# A minibinder against the LPS-assembly lipoprotein LptE

The target was the bacterial LPS-assembly lipoprotein LptE.

Target sequence: MLKINLLAIMVTILSSCGFHTPYTNSTINASITSNRNNIFANELQKHFNQNMHKILVIQVGTENQNQRTVSYTSSNEASSYTLNLNIPIKVFNHNKKLLLSKTFSANTYLNKIDAYQANRLQIEEGYQQLRRLIIRQLLRRLYKLNEN

Starting binder sequence: MKKFTKKELEEILRAAEGFSLSQKKKLKNTILSVLKEKGADLSALFSDDEDDDDVQDSLQNALSIIANLKGNLSESDKKMIEEKLEELASQ

This is the structural model for those sequences.
Amino acid sequence: MLKINLLAIMVTILSSCGFHTPYTNSTINASITSNRNNIFANELQKHFNQNMHKILVIQVGTENQNQRTVSYTSSNEASSYTLNLNIPIKVFNHNKKLLLSKTFSANTYLNKIDAYQANRLQIEEGYQQLRRLIIRQLLRRLYKLNEN
Amino acid sequence: MKKFTKKELEEILRAAEGFSLSQKKKLKNTILSVLKEKGADLSALFSDDEDDDDVQDSLQNALSIIANLKGNLSESDKKMIEEKLEELASQ
């Protein structure tokens, strides 16, 4: 196990003695607008309470998914690739003032699986992981906005 | 064998939230150096970041890639990241 003193400090901070609000315990709430069939918007919606007054409006743009081969076998066949996800997002307050406008980005690395359907499922799960990463990036920024 | 647990990576990320911009960039560069040894062209995934939140996002992405590199980190790679983290935390 690690001997990093930071581990003990981080545990103390997690008890929320007035230092930082955990991302999942915020009272921040938002409505979400997007194009039809936006998977990211549907996943993001799960982090907000539909029964509470919504203070923010989050405008979610179209997902831009990219896959790139980054290594090959000795027979020159693809053996690994990266996935990249970019999502343009705008956040407004209830007075329609723009608070944030940014294209969020996340990346992952995958080893190819030789079974065709298993590999396609791995790629789909890879993009779902990237959506969760971007949601975390977005929520961190929203919590900072709420602290002010 | 993977040497960082998911919990350890989360704790590193939370500790980095308290670092200065300069400290975050130093940690990012150490992690990217480790990743560069493990895969071609991974440095292209991370551009120069301009503000604190951008570097924090880059740290999150880099650590997430480490969590997915099954069996790829050596003991020395993990120790390098840990030593850098301790160095920065003591400043």

Nothing was measured in the laboratory, and all structures and effects on binding are computed predictions.

## The binder's contacts with the target's strands

In the first step, the paired swaps I65T and L69W were predicted to decrease the binder's affinity for the target. In the baseline, at this point the starting design, Ile65 of helix 3 rested against target Thr108, and Leu69 in the next loop against target Tyr109. Trp69 kept that contact, but the smaller, more polar Thr65 only grazed the strand. The binder shifted, and its Asp52 lost a salt bridge to target Lys144. Poorer packing may have contributed, although neither swap was tested alone.

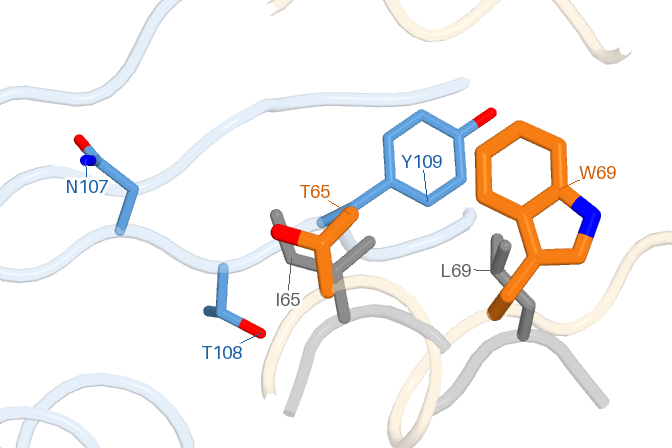
I65T and L69W beside target Asn107, Thr108 and Tyr109, with old side chains in gray, new ones in orange and target residues in blue. Each close-up shows one of several predicted models, with close polar atoms joined by dashes; some don't hold up in repeat predictions, and the text doesn't count them.

With A44S, the predicted affinity was essentially flat. Ala44, in a binder loop, had no lasting contact with the target, and serine merely brushed target Arg68. The added hydroxyl apparently found little to do there, and the baseline was kept.

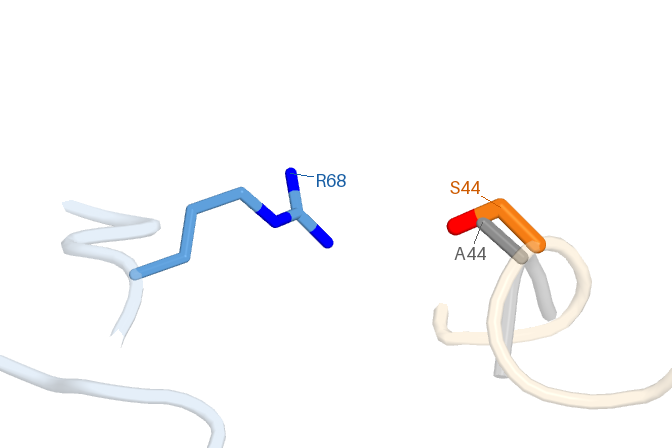
A44S near target Arg68.

## The acidic stretch of helix 3 and its surroundings

For D54W, modelled target engagement was reduced relative to the baseline. Asp54 of helix 3 had formed salt bridges with target Lys102 and Arg141, whereas tryptophan simply lay against Lys102. In the altered pose, binder Glu10 reached target Phe19 and binder Glu17 paired with target Arg136, but these gains evidently did not offset the loss of a negative charge between basic side chains.

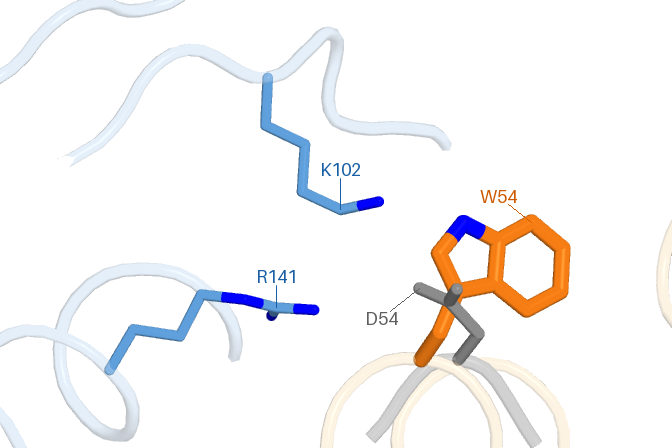
D54W with target Lys102 and Arg141.

Modelling suggested that, upon D53W, the binder lost much of its affinity. Asp53 had made salt bridges with target Arg140 and Lys144, a backbone hydrogen bond to Arg140, and close contact with Arg141. Tryptophan still touched these residues but made none of the polar bonds. As the binder moved, Asp52 parted from target Lys144, and Asn61 lost its hydrogen bond to the backbone of target Ser105. Bulk seemed a poor substitute for charge on this basic helix.

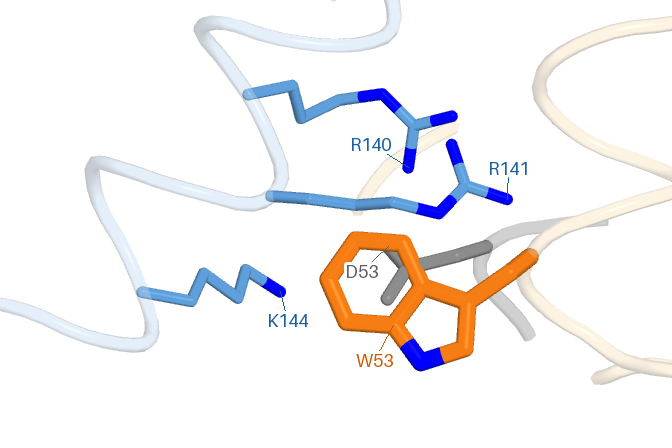
D53W with target Arg140, Arg141 and Lys144.

The D57E swap was predicted to decrease affinity sharply. Asp57, one turn further along helix 3, had lain against target Gln137 and paired with target Arg140 and Arg141. Glutamate, with the same charge and an extra methylene, kept Gln137 and Arg141 but exchanged Arg140 for target Lys102. The pose changed, Asp53 lost its backbone hydrogen bond, and Arg140 acquired binder Glu17 as a partner while coming close to the like-charged binder Lys24. The reach of the side chain therefore appeared to matter as well as its charge.

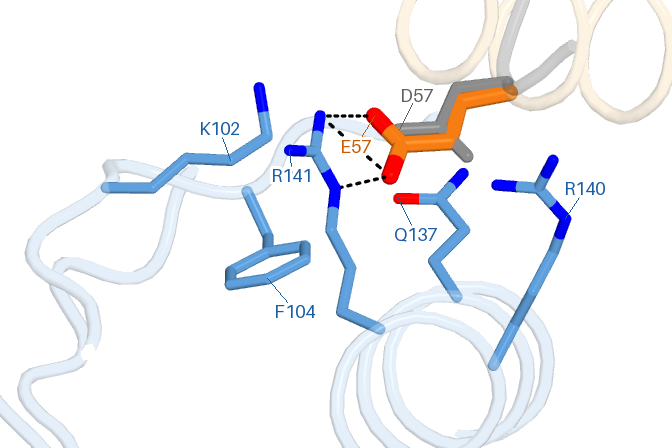
D57E among target Lys102, Gln137, Arg140 and Arg141.

With D53G, the predicted affinity fell steeply. Glycine made backbone hydrogen bonds to target Arg140 and Arg141, but the salt bridges of Asp53 were gone, as was that of Asp52. A new hydrogen bond from binder Asn61 to target Gln137 in the shifted pose did not compensate. Glycine may also have loosened the helix, but what it shared with tryptophan was the missing carboxylate.

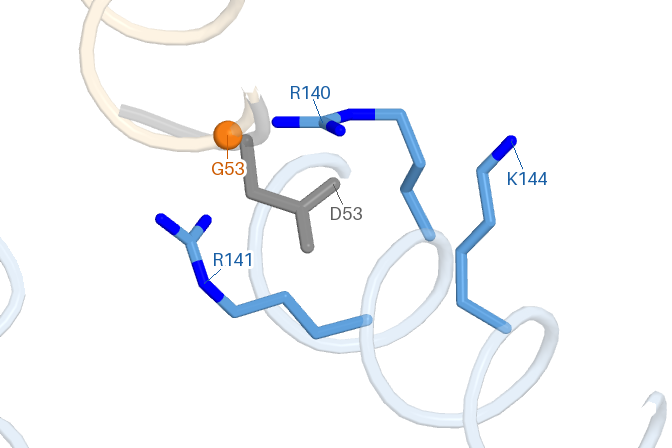
D53G with target Arg140, Arg141 and Lys144.

For E17K, modelled engagement was far below the baseline. Glu17, in helix 1, had hydrogen-bonded to target Tyr23. The lysine variant could not be placed reliably on the target, so its contacts are unknown. A charge reversal near target Arg140 could plausibly have been repulsive.

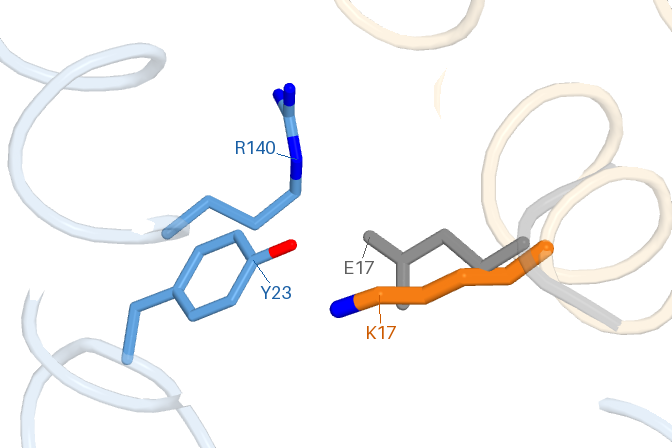
E17K laid onto the earlier design's pose, with target Tyr23 and Arg140.

Modelling suggested that, upon D41N and E82P together, the binder retained roughly the same affinity. Asp41 in the loop had only grazed target Arg68, and Glu82 in helix 4 had done the same with target Leu2. Neither replacement made a steady contact, although binder Ile65 settled against target Asn107 as the pose moved. These peripheral charges seemed to contribute little, and the swaps were not carried forward.

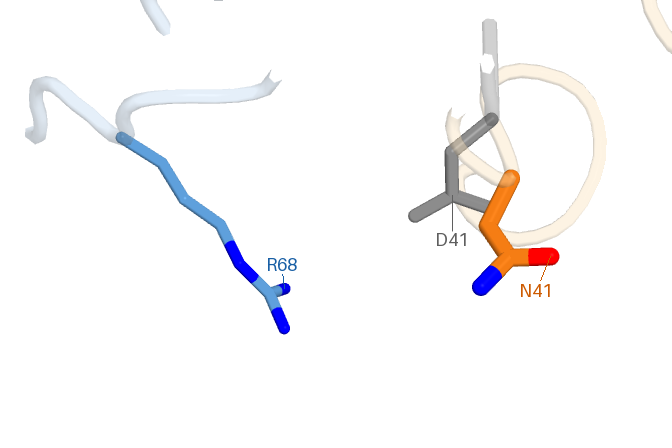
D41N near target Arg68.

The D53M swap was predicted to decrease affinity, though less severely than the earlier swaps at this position. Methionine lay against target Arg141 and Lys144 without the salt bridges of aspartate, and the bonds from binder Glu17 to target Tyr23 and from binder Asp52 to Lys144 also disappeared. A flexible, helix-friendly side chain may have been easier to accommodate than tryptophan or glycine, but every uncharged replacement fell short.

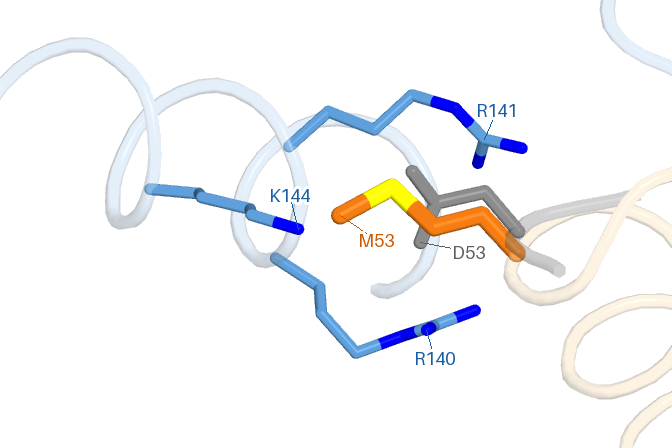
D53M with target Arg140, Arg141 and Lys144.

With D57H, the predicted affinity dropped heavily, and no dependable binding pose emerged. Histidine is bulkier than aspartate and mostly neutral, so it probably could neither fit beside target Gln137 in the same way nor replace the salt bridges to target Arg140 and Arg141.

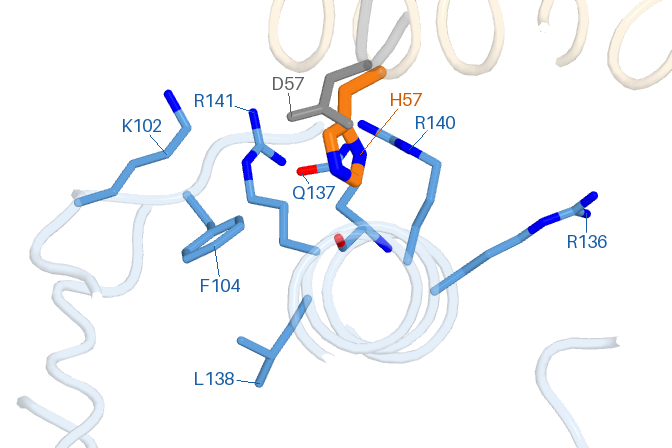
D57H laid onto the earlier design's pose, with target Gln137, Arg140, Arg141 and their neighbours.

For Q56D, modelled engagement was reduced relative to the baseline. Gln56 of helix 3 had rested against target Arg140, which the shorter aspartate scarcely reached. The binder repositioned and gained contacts with target Asn107, Tyr109 and Arg136, but lost the Glu17 hydrogen bond, the Asp52 salt bridge and the backbone hydrogen bond of Asp53. Extra negative charge near an arginine was apparently of no use without the geometry for a salt bridge.

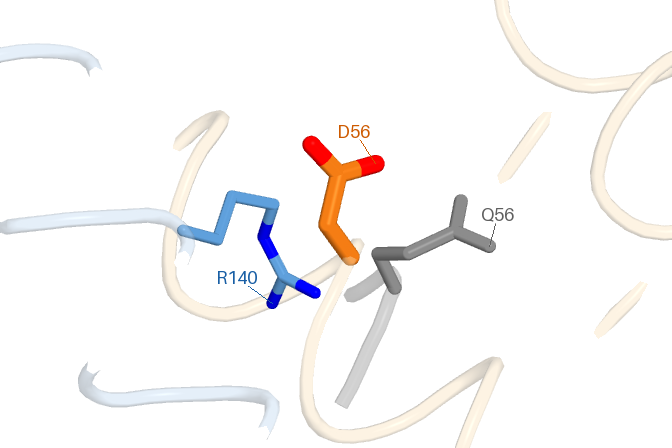
Q56D beside target Arg140.

## The central loop and helix 1

Modelling suggested that, upon A40N and L42Q together, the binder lost a great deal of affinity. Ala40 had made no steady contact, and Leu42 had only lightly touched target Thr82 and Tyr109. The variant had no credible pose, and such sparse starting contacts do not explain so large an effect. The polar side chains may have disturbed the loop itself, but their roles could not be separated.

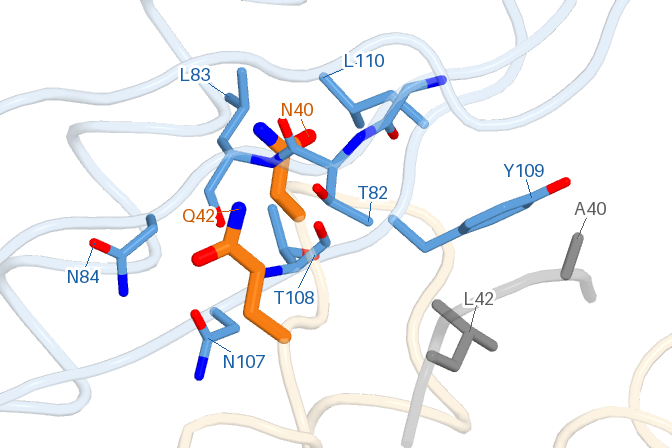
L42Q and A40N laid onto the earlier design's pose, near target Thr82, Asn107, Thr108 and Tyr109.

The L13M swap was predicted to leave affinity about unchanged. Leu13 of helix 1 had skimmed target Arg136, and methionine made no lasting contact. As the pose shifted, binder Ala40 and Leu42 met target Tyr109, and binder Asn61 moved its hydrogen bond from the backbone of target Ser105 to that of Asn107. The Asp52 salt bridge and a hydrogen bond from binder Gln60 were lost. Gains and losses seemed to cancel, and the baseline stood.

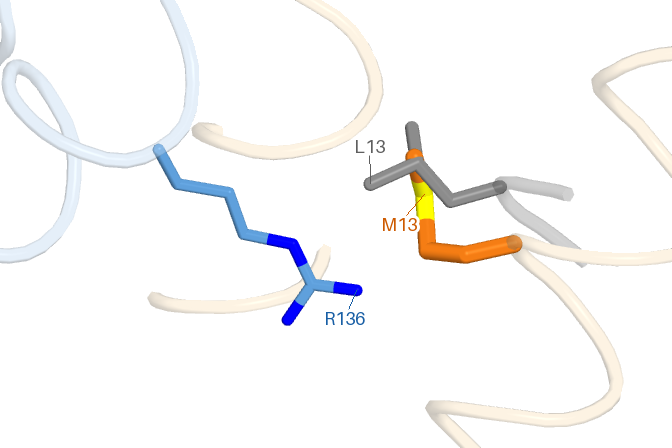
L13M near target Arg136.

## Helix 3 and the edges of the interface

With I12L and Q60R, the predicted affinity was far lower, and the binder's placement was uncertain. Ile12 of helix 1 had lain outside the interface, while Gln60 of helix 3 had rested on target Leu133 and hydrogen-bonded to its backbone. Arginine would bring a positive charge close to target Arg136 and Arg140. Repulsion is thus a reasonable explanation, though an effect of I12L cannot be excluded.

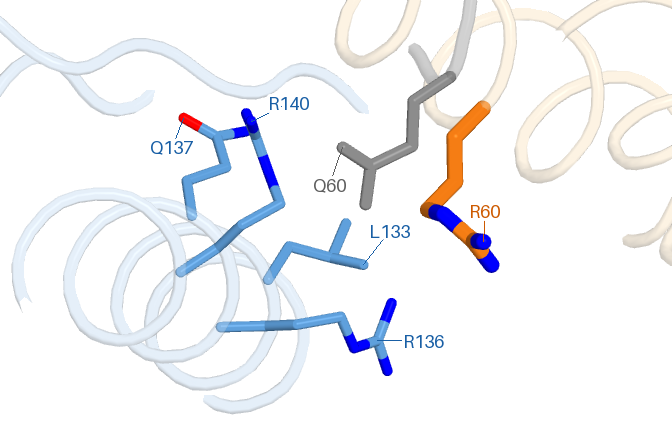
Q60R with target Leu133, Arg136, Gln137 and Arg140.

For D57G, modelled engagement was greatly reduced relative to the baseline. Glycine gave up the salt bridges to target Arg140 and Arg141 and hardly touched target Gln137. As with D57E, the binder moved so that its Glu17 and Lys24 approached Arg140, and it lost hydrogen bonds from Glu17, Asp53 and Asn61. Together, the glutamate, histidine and glycine variants implied that this site needed a short, acidic side chain.

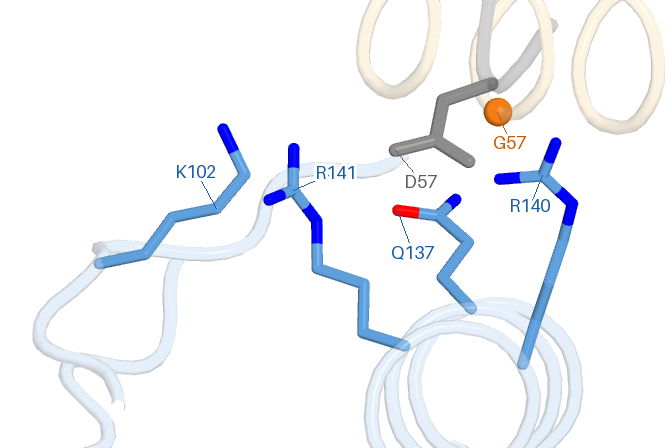
D57G with target Lys102, Gln137, Arg140 and Arg141.

Modelling suggested that, upon Q60E, the binder gained affinity for the target. Glutamate lost the hydrogen bond of Gln60 to the backbone of target Leu133, but still lay against that residue and now also packed and formed a salt bridge with target Arg136. Adding charge with almost no change in shape probably suited this partly hydrophobic, partly basic site. In the new pose, binder Leu42 met target Tyr109, and binder Asn61 left target Ser105 to hydrogen-bond with Asn107. Binder Asn68 lost its bond to target Thr108, and the Asp52 salt bridge also broke, suggesting that neither was essential. This variant became the baseline.

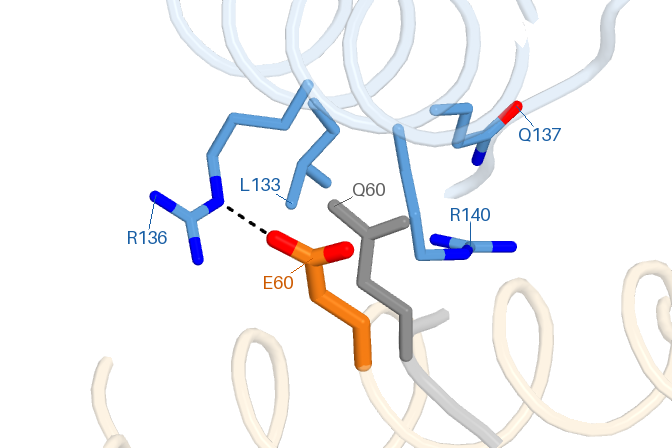
Q60E with target Leu133, Arg136, Gln137 and Arg140.

Added to Q60E, the swaps L45S and D54E were predicted to increase affinity. Leu45 in the loop had rested on target Thr82 and Asn107; serine gave up Thr82 but stayed against Asn107 and made a backbone hydrogen bond to it. Glu54 lost the link that aspartate had to target Arg141, but packed against target Lys102 and, unlike the earlier tryptophan, kept the salt bridge to it. The shifted pose added a backbone hydrogen bond from binder Gly39 to target Tyr109, while binder Leu42 and Asp53 drew away from Tyr109 and Arg141, respectively. A better-seated loop may have helped, but neither swap could be credited alone. Both entered the baseline.

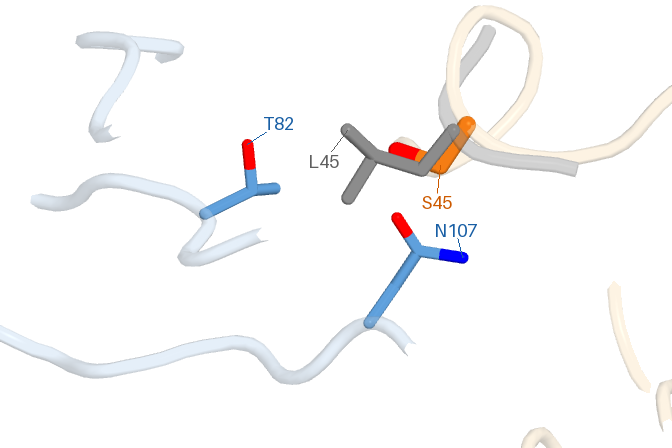
L45S with target Thr82 and Asn107, showing the old binder laid onto the new pose.

With K7E and A44S, the predicted affinity stayed about level. Binder Lys7 in helix 1 had only brushed target Val11 and Leu14, and binder Ala44 had grazed target Arg68. Neither replacement held a contact, and binder Glu60 slipped off target Leu133 as the pose moved. Both positions appeared peripheral, in keeping with the earlier result for A44S alone, and neither swap was retained.

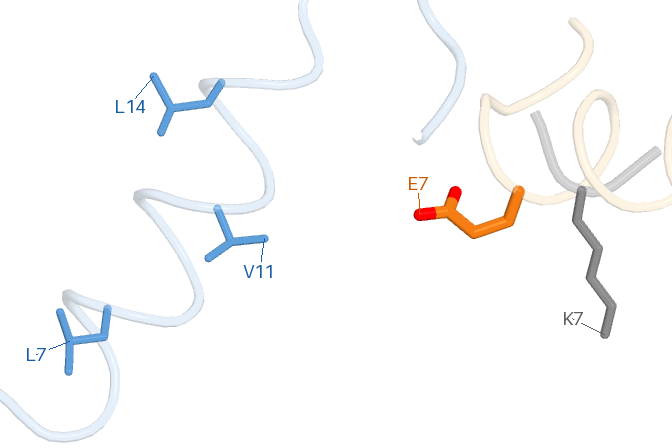
K7E near target Leu7, Val11 and Leu14.

## The interface as a whole

The best design carried L45S, D54E and Q60E. It was predicted to bind far better than the starting design, and its interface was modelled with confidence.

Final binder sequence: MKKFTKKELEEILRAAEGFSLSQKKKLKNTILSVLKEKGADLSASFSDDEDDDEVQDSLENALSIIANLKGNLSESDKKMIEEKLEELASQ

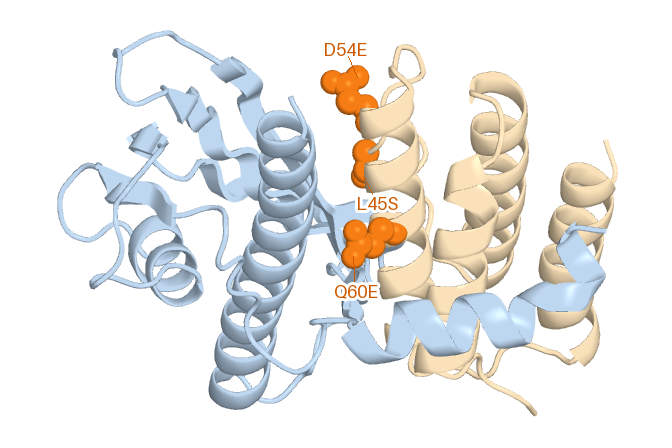
The final complex, with the target in pale blue, the binder in pale orange and the side chains changed by L45S, D54E and Q60E as orange spheres.

Above all, the predictions favored well-placed acidic side chains along binder helix 3, facing the target's basic residues. In the final model, Asp53 paired with target Lys144, Glu54 with Lys102, Asp57 with Arg140 and Arg141, and Glu60 with Arg136. Position 57 was the most exacting, accepting no tested substitute for aspartate. Position 53 appeared to need its negative charge, position 54 accommodated either acid, and position 60 preferred glutamate to glutamine. At position 56, glutamine fared better than aspartate.

Along the target's strand, the favored design combined hydrogen bonds with modest packing. Binder Ser45 and Asn61 bonded to target Asn107, binder Gly39 and Ala40 met Tyr109, and binder Ile65 rested on Thr108. Binder helix 1 also lay against target Met10, Leu14 and Phe19, although those final contacts were not tested directly.

The predictions argued against uncharged side chains at binder positions 53, 54 and 57, against lengthening Asp57, and against lysine at position 17. On the less specific evidence of paired swaps, they also discouraged arginine at position 60, polar replacements of Ala40 and Leu42 together, and the combination of Thr65 with Trp69. The swaps tried at positions 7, 13, 41, 44 and 82 made little predicted difference.